Biochemist: The target is a muconolactone isomerase domain-containing protein from a Poribacteria bacterium, possibly just one domain of it: MQIHVNWNVFETVIGSAMIGEVRQHVGPLIGKLMESGKMESHGVYADGRGGFIVLNVDGADEVLSLLYPLHDFATIETRPIVSFQELGEFLQSHAA

The starting binder is an antibody Fv: VH: EVQLEQSGAELMKPGASVKISCKATGYKFKFAPIEWIKQRPGHSLEWIGEIWLVLDGEYYNEKVKGKVTFTADASSNTAYMQLSSLTSEDSAVYYCARGFFYFDYWGQGTTLTVSS VL: DIELTQSPATLSVTPGDSVSLSCRASQSIGSFLHWYQQKSHESPRLLIKYASRLESGIPSRFSGSGSGTDFTLSINSVETEDFGVYFCQQAVGYHSTFGGGTKLDIK

In silico complex, binder last:
């Protein structure tokens, strides 16, 4: 299943030094996710205060394990997603 | 209740190999990495590395490259650390711990004595 | 590797005294420093995470402060059960290092 993950540093993380600390955890996590094949895509927002990760996982409990390292310095939002092809197939089955 | 139970003390000769176990109970084993830490008498704690099942990854301190191998058995919730080509420098207490950036639960320690 | 230097190596105090233990990092680690207590013949115990966040179940007489390279563990009114060795630890980049420890002894 594919899970979209949005992460944003806490408002209390102020200044380039504190944001740099968060990056020192996110960067290596991204590296480990790339090596594992669990990550479909990722990006860092242009404001420098967060990013997204699209995870490829076998269950929701894997999401907990993979993202727990971020809980102490970032808010995390997750949403399951479908592909454009899957949406299209669904819409075809409901066409008049 | 989270518990990490390690295998008992080992007395070994130089050149041998040993395998130390760490059985996790009270939580889902793949939720967090298992960390391995060495403490020689009169010395500080020394991080050896980690095994992270969800990533299917073993990550080692560069200083122990070639000395140590991590494995795990998910069906028994047990992590293993094997040390090879033992020397007197390997005599220490070895801990397993649960964590990511900080280690919230620790095993009781396994004392390894390598006697020439 | 990021080196953590703890001072002093040994600190002798009487119960009731207040103490401060120092940990210095070789480069900035922000607030990503954690403190442990190890009593004789026991495993380490997590006290403080992220420089100042007290772990659940740890007495409020323990506190932590600092950021960047200089960090302090404070014990307000030391009790007899507090004697032991205190370690600082960091895990930037998922690569942990520990300080050399400070031994808190009874005077």
């Amino acid at each position: 299943m594919q899970i979209h993950v949005n992460w944003n540093v806490f408002e209390t993380v102020i200044g380039s030094a504190m944001i740099g600390e968060v990056r020192q955890h996110v960067g290596p996590l991204i590296g480990k996710l790339m090596e594992s094949g669990k990550m479909e895509s990722h990006g860092v927002y242009a404001d420098g205060r967060g990013g997204f990760i699209v995870l490829n996982v076998d269950g929701a409990d894997e999401v907990l394990s993979l993202l727990y390292p971020l809980h102490d310095f970032a808010t995390i939002e997750t949403r399951p997603i479908v592909s454009f092809q899957e949406l299209g197939e669904f819409l075809q089955s409901h066409a008049a | 209740e989270v518990q990490l139970e390690q295998s008992g003390a080992e007395l070994m000769k130089p050149g041998a190999s040993v395998k130390i176990s760490c059985k996790a109970t009270g939580y889902k084993f793949k939720f967090a990495p298992i960390e391995w830490i060495k403490q020689r008498p009169g010395h500080s704690l020394e991080w050896i590395g980690e095994i992270w099942l969800v990533l299917d990854g073993e990550y080692y301190n560069e200083k122990v490259k070639g000395k140590v191998t991590f494995t795990a058995d998910a069906s028994s919730n047990t992590a293993y650390m094997q040390l090879s080509s033992l020397t007197s420098e390997d005599s220490a207490v070895y801990y397993c711990a649960r964590g990511f950036f900080y280690f919230d639960y620790w095993g009781q320690g396994t004392t390894l004595t390598v006697s020439s | 590797d990021i080196e953590l230097t703890q001072s002093p190596a040994t600190l002798s105090v009487t119960p009731g005294d207040s103490v401060s233990l120092s940990c210095r990092a070789s480069q900035s680690i922000g607030s990503f420093l954690h403190w442990y207590q190890q009593k004789s013949h026991e495993s380490p115990r997590l006290l403080i995470k992220y420089a100042s966040r007290l772990e659940s179940g740890i007495p409020s007489r323990f506190s932590g402060s600092g950021s960047g390279t200089d960090f302090t563990l404070s014990i307000n009114s030391v009790e007899t059960e507090d004697f032991g060795v205190y370690f600082c630890q960091q895990a930037v980049g998922y690569h942990s290092t520990f300080g050399g420890g400070t031994k808190l002894d009874i005077k």

Numbering is sequential along each chain, and binder residues carry VH or VL. Where does the antibody sit?

Structural biologist: On a mostly helical surface. VH K28 and VH K30 meet the target's acidic D61 and E62 patch, while VL loops reach E21 and D72. Between them, aromatic side chains lie against H25, P28, L29, K32, Y68 and P69. All structures and binding outcomes here are computed, not measured.

Biochemist: Call the best design so far the template. Would swapping it for the VH A32P + VL Y50W variant improve our hit?

Structural biologist: No, it is a predicted setback. VH A32 grazes target S65, and VL Y50 rests on D72 and hydrogen-bonds to it. The variant cannot be placed reliably. Proline may distort the loop, or tryptophan may fit poorly beside D72, but the two effects are inseparable here.

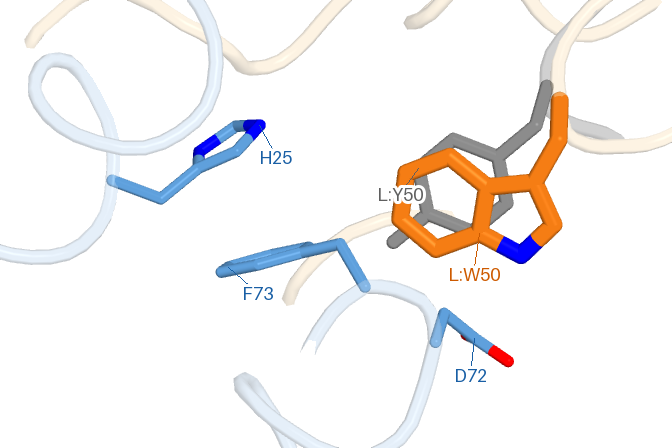
VL Y50W overlaid on the template's pose, with the old side chain gray, the new one orange, and target H25, D72 and F73 blue. Only one of the repeated predictions is pictured each time, with dashes for its possible hydrogen bonds; the discussion ignores those that don't recur across predictions.

Biochemist: Is binding enhanced by VL F32K + VL V92Y?

Structural biologist: No, it is predicted to diminish. VL F32 lies against target E21 and H25, and VL V92 against Q24. Lysine near E21 sounds attractive, but no dependable pose emerges to show a salt bridge or room for the tyrosine. The starting design remains the template.

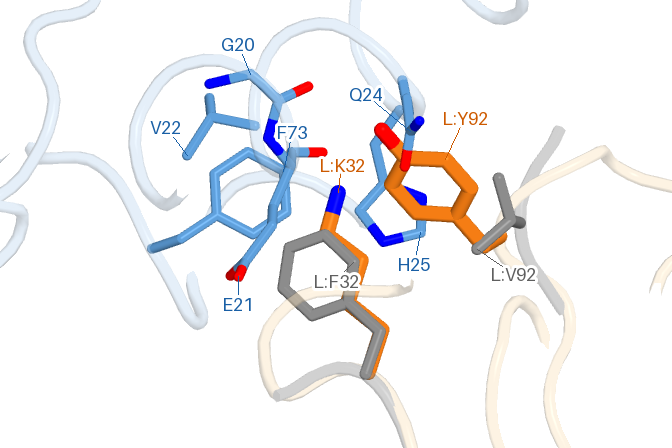
VL F32K + VL V92Y overlaid on the template's pose near target E21, Q24 and H25.

Biochemist: Does VH F31L + VL Y94W leave binding intact?

Structural biologist: Yes, and it improves predicted binding, so this becomes the template. VH L31 keeps the backbone hydrogen bond to target S65 and adds packing against D61 and S65. VL W94 retains tyrosine's contacts with P28, L29 and K32, reaches P69, and hydrogen-bonds to the H25 backbone. The indole plausibly suits this patch by combining a broad face with a hydrogen-bond donor, though either replacement could drive the gain. Elsewhere, VH F101 and VL F32 pick up F73, while VH K30 loses its bonds to D61 and S65.

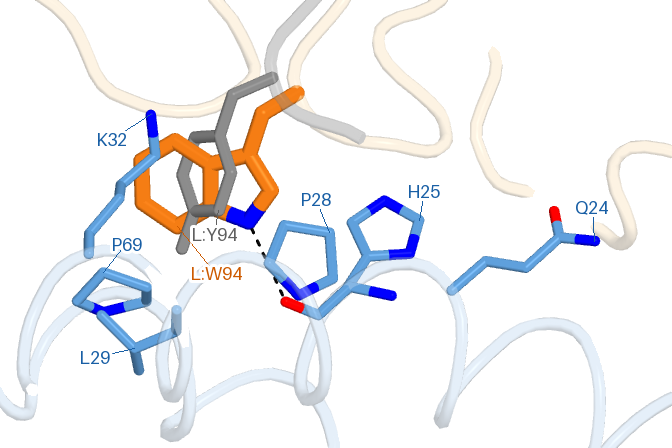
VL Y94W among target H25, P28, L29, K32 and P69.

Biochemist: Is VH F101S + VH Y102P likely to strengthen binding?

Structural biologist: No, it is predicted to be neutral, and the template stays. VH F101 covers target H25, P69 and F73, while VH Y102 now only brushes Y68 and D72. Neither new residue holds a lasting contact, and VL W94 loses L29. New packing of VH L55 against L33 and VH F100 against S65 may compensate.

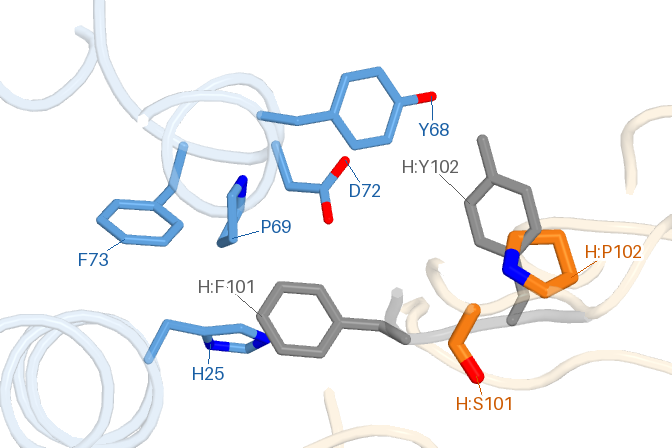
VH F101S + VH Y102P beside target H25, Y68, P69, D72 and F73.

Biochemist: Will VH F101L + VL I29M let the binder engage more strongly?

Structural biologist: No, about as strongly in the model, so neither is kept. Leucine holds target H25 but gives up P69 and F73, and VL F32 gains V22. VL position 29 skims E21 with either residue. Again, the VH F101 ring appears dispensable.

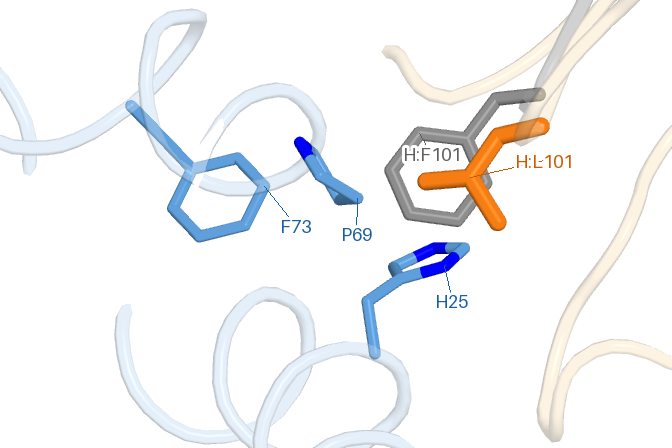
VH F101L near target H25, P69 and F73.

Biochemist: Would swapping the template for VH L31P improve our hit?

Structural biologist: No, the prediction is a large setback. The leucine nestles against target D61 and S65, with its backbone hydrogen-bonded to S65, whereas the proline variant has no trustworthy pose. Proline lacks an amide hydrogen and restricts the backbone, so it may disrupt an arrangement that both phenylalanine and leucine allow.

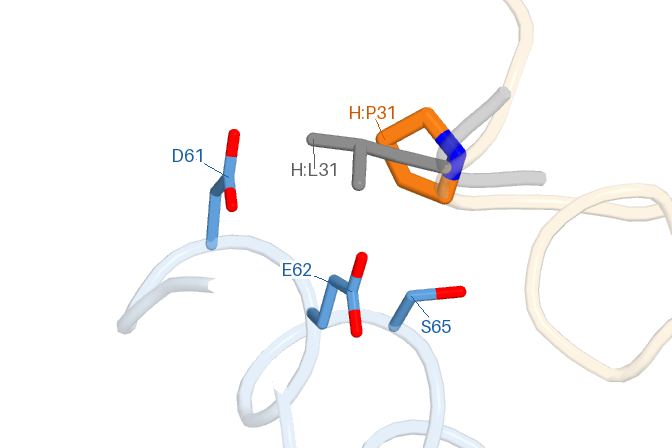
VH L31P overlaid on the template's pose beside target D61, E62 and S65.

Biochemist: Is binding enhanced by VH F101P + VL F32I?

Structural biologist: No, predicted binding is greatly diminished. Both original rings touch target H25 and F73, with VH F101 also reaching P69 and VL F32 reaching E21. The variant's placement is uncertain. Since serine and leucine are tolerated at VH 101, losing that ring is an unlikely explanation on its own. Proline's rigidity or isoleucine's branched shape could be responsible.

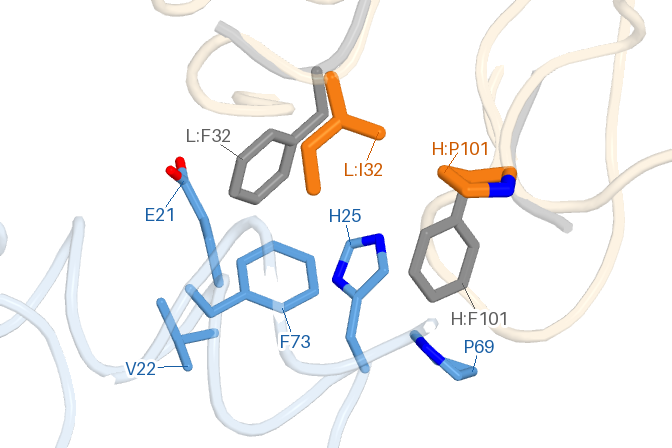
VH F101P + VL F32I overlaid on the template's pose near target E21, H25, P69 and F73.

Biochemist: Does VH Y102V + VL A91P leave binding intact?

Structural biologist: Yes, essentially untouched in the prediction, and the template stands. Valine drops the tyrosine's faint contacts with target Y68 and D72, while proline grazes H25 just as alanine does. VH L55 gains L33, and VH F100 gains S65. Proline seems acceptable at this lightly engaged position.

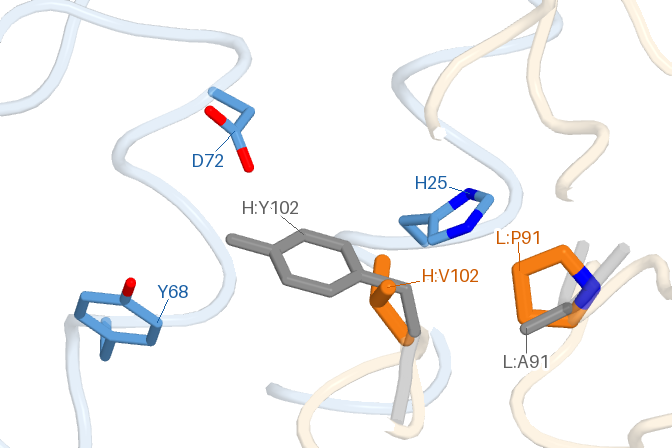
VH Y102V + VL A91P near target H25, Y68 and D72.

Biochemist: Is VH F100T + VL I29Y likely to strengthen binding?

Structural biologist: No, it is expected to weaken it sharply. VH F100 sits against target Y68 and P69, while VL I29 hardly reaches E21, and the variant has no convincing pose. Threonine is probably too small and polar to replace that ring, although a bulky tyrosine could also disturb the VL loop.

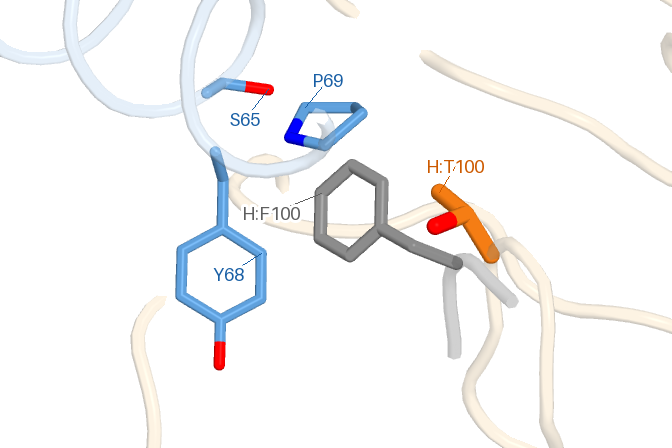
VH F100T beside target S65, Y68 and P69.

Biochemist: Will VL G30T let the binder engage more strongly?

Structural biologist: No, about as strongly, by prediction. Glycine's backbone hydrogen bond to target E21 gives way to threonine packing against M18 and E21. VH L55 also gains L33, and VH Y102 hydrogen-bonds to Y68. The exchange appears to balance out, so the template keeps glycine.

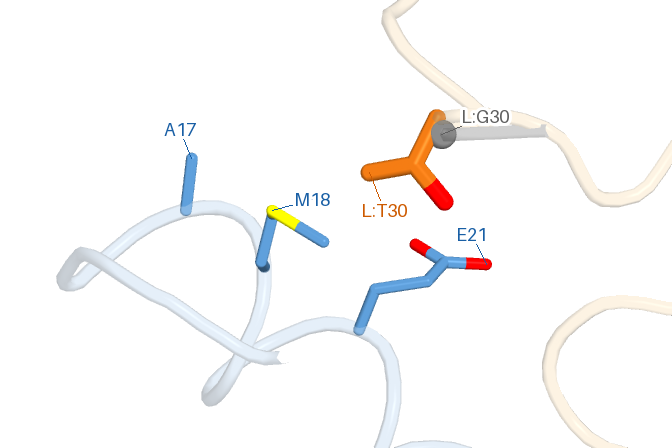
VL G30T near target A17, M18 and E21.

Biochemist: Would swapping the template for VH W52L + VL I29E improve our hit?

Structural biologist: No, it is a major computed setback. In the template, VH W52 covers target L29 and L66 and hydrogen-bonds to S65, while VL I29 lies at the edge of E21. No reliable pose remains. Leucine cannot supply the indole's breadth or its donor, and glutamate may repel E21, so either replacement could hurt.

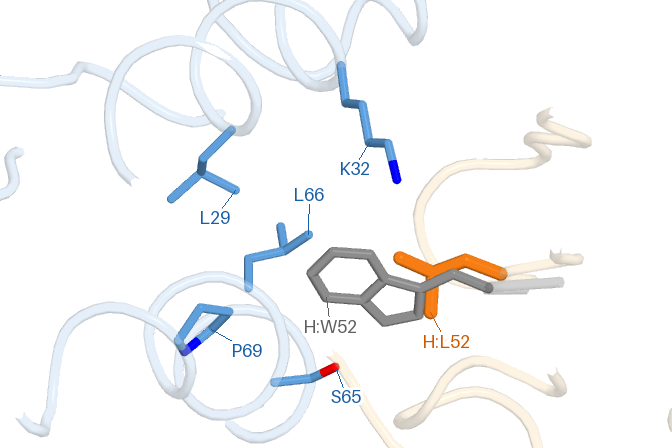
VH W52L among target L29, K32, S65 and L66.

Biochemist: Is binding enhanced by VL R53K?

Structural biologist: No, modelled binding is essentially unaltered, and arginine stays. Its salt bridge to target D72 disappears, and the shorter lysine finds no stable partner, while VL F32 gains V22. That bridge may contribute little, as is common when charges are exposed to water.

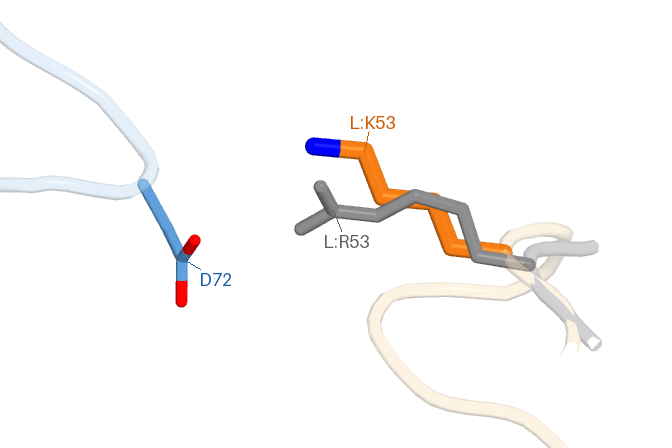
VL R53K beside target D72.

Biochemist: Does VL F32G + VL Y50R leave binding intact?

Structural biologist: Yes, and predicted binding improves, making this the template. Glycine gives up the ring's packing against target E21, H25 and F73, retaining only a light touch on E21. Arginine loses tyrosine's hydrogen bond to D72 but lies along D72 and F73 and forms a salt bridge with E21. VH F101 loses F73. Removing the ring may make room for arginine to reach the acid, although neither replacement is seen alone.

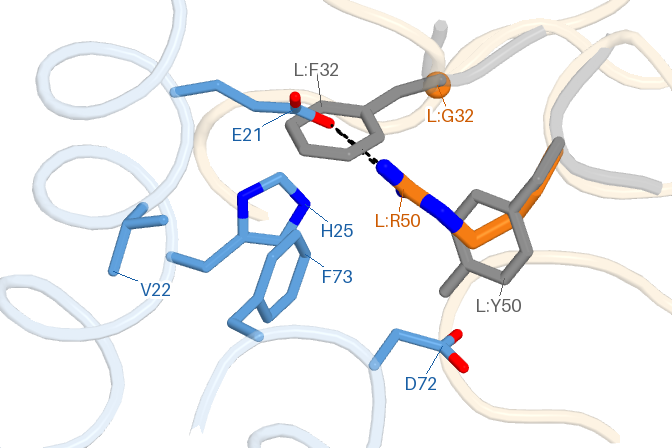
VL F32G + VL Y50R among target E21, H25, D72 and F73.

Biochemist: Is VH L55V likely to strengthen binding?

Structural biologist: Yes, likely, according to the prediction, and valine joins the template. Leucine contacts target K32, S36, K38 and L66, whereas valine keeps only S36. Meanwhile, VH W52 gains packing against K32, and VH Y102 hydrogen-bonds to D72. Valine's own contacts do not explain the gain, but a smaller side chain may let the rest of the interface settle more comfortably.

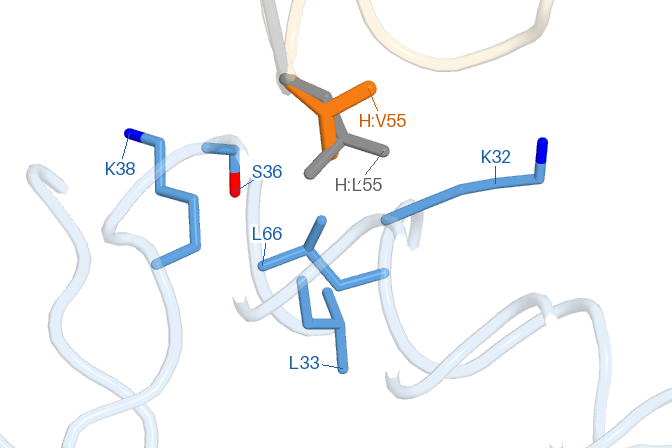
VH L55V near target K32, S36, K38 and L66.

Biochemist: Will VH K28R + VL G93H let the binder engage more strongly?

Structural biologist: No, less strongly in the model, so both are dropped. Arginine preserves the salt bridge to target D61. Glycine skims Q24, H25 and P28, histidine only Q24 and P28, and neighbouring VL V92 gains E21 and H25. These contacts offer no clear cause, though the loop may prefer glycine's flexibility.

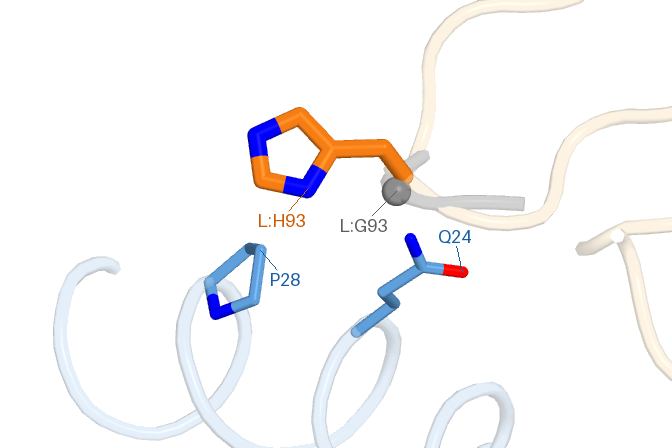
VL G93H beside target Q24 and P28.

Biochemist: Would swapping the template for VL H95Y improve our hit?

Structural biologist: No, it is predicted to be a lateral change. Neither side chain makes a persistent contact with the target, which probably explains the indifference. Histidine stays.

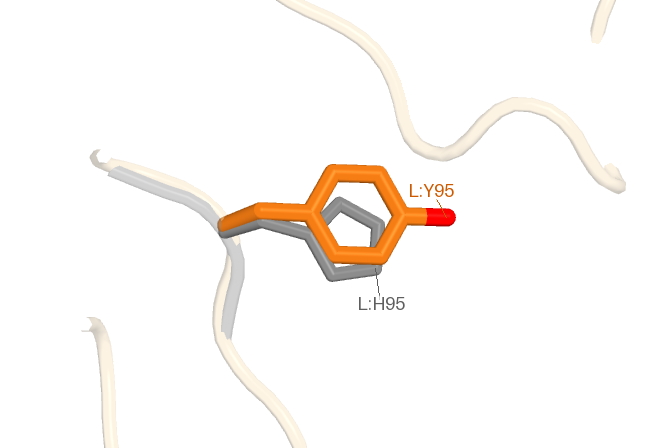
VL H95Y, with no target residue close enough to be drawn.

Biochemist: Which design comes out best overall?

Structural biologist: The one carrying VH F31L + VH L55V + VL F32G + VL Y50R + VL Y94W: VH: EVQLEQSGAELMKPGASVKISCKATGYKFKLAPIEWIKQRPGHSLEWIGEIWLVVDGEYYNEKVKGKVTFTADASSNTAYMQLSSLTSEDSAVYYCARGFFYFDYWGQGTTLTVSS VL: DIELTQSPATLSVTPGDSVSLSCRASQSIGSGLHWYQQKSHESPRLLIKRASRLESGIPSRFSGSGSGTDFTLSINSVETEDFGVYFCQQAVGWHSTFGGGTKLDIK

Its predicted binding is far better than the starting design's, with moderate confidence in the modelled interface.

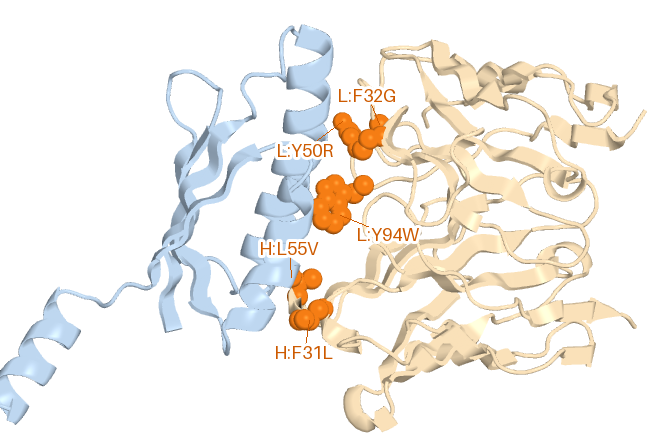
The whole final complex, with the target pale blue, the binder pale orange, and side chains that differ from the start as orange spheres.

Biochemist: So what does this target want from a binder?

Structural biologist: The predictions favor an aromatic centre flanked by positive charges. VH W52 covers target L29, K32 and L66, VH F100 covers Y68 and P69, and VL W94 spans H25, P28, L29, K32 and P69. Both tryptophans also make hydrogen bonds. Around them, VH K28 pairs with D61, VH K30 with E62, and VL R50 with E21, which also meets the backbones of VL S31 and the small VL G32.

They also favor leucine at VH 31, with its backbone bonded to S65, and a compact valine at VH 55. VH 101, VH 102, VL 53 and VL 95 allow some latitude. Proline at VH 31 is the clearest thing to avoid. Shrinking VH W52 or VH F100, placing proline at VH 101, and putting lysine or isoleucine at VL 32 also look unfavorable, though that evidence comes only from paired replacements.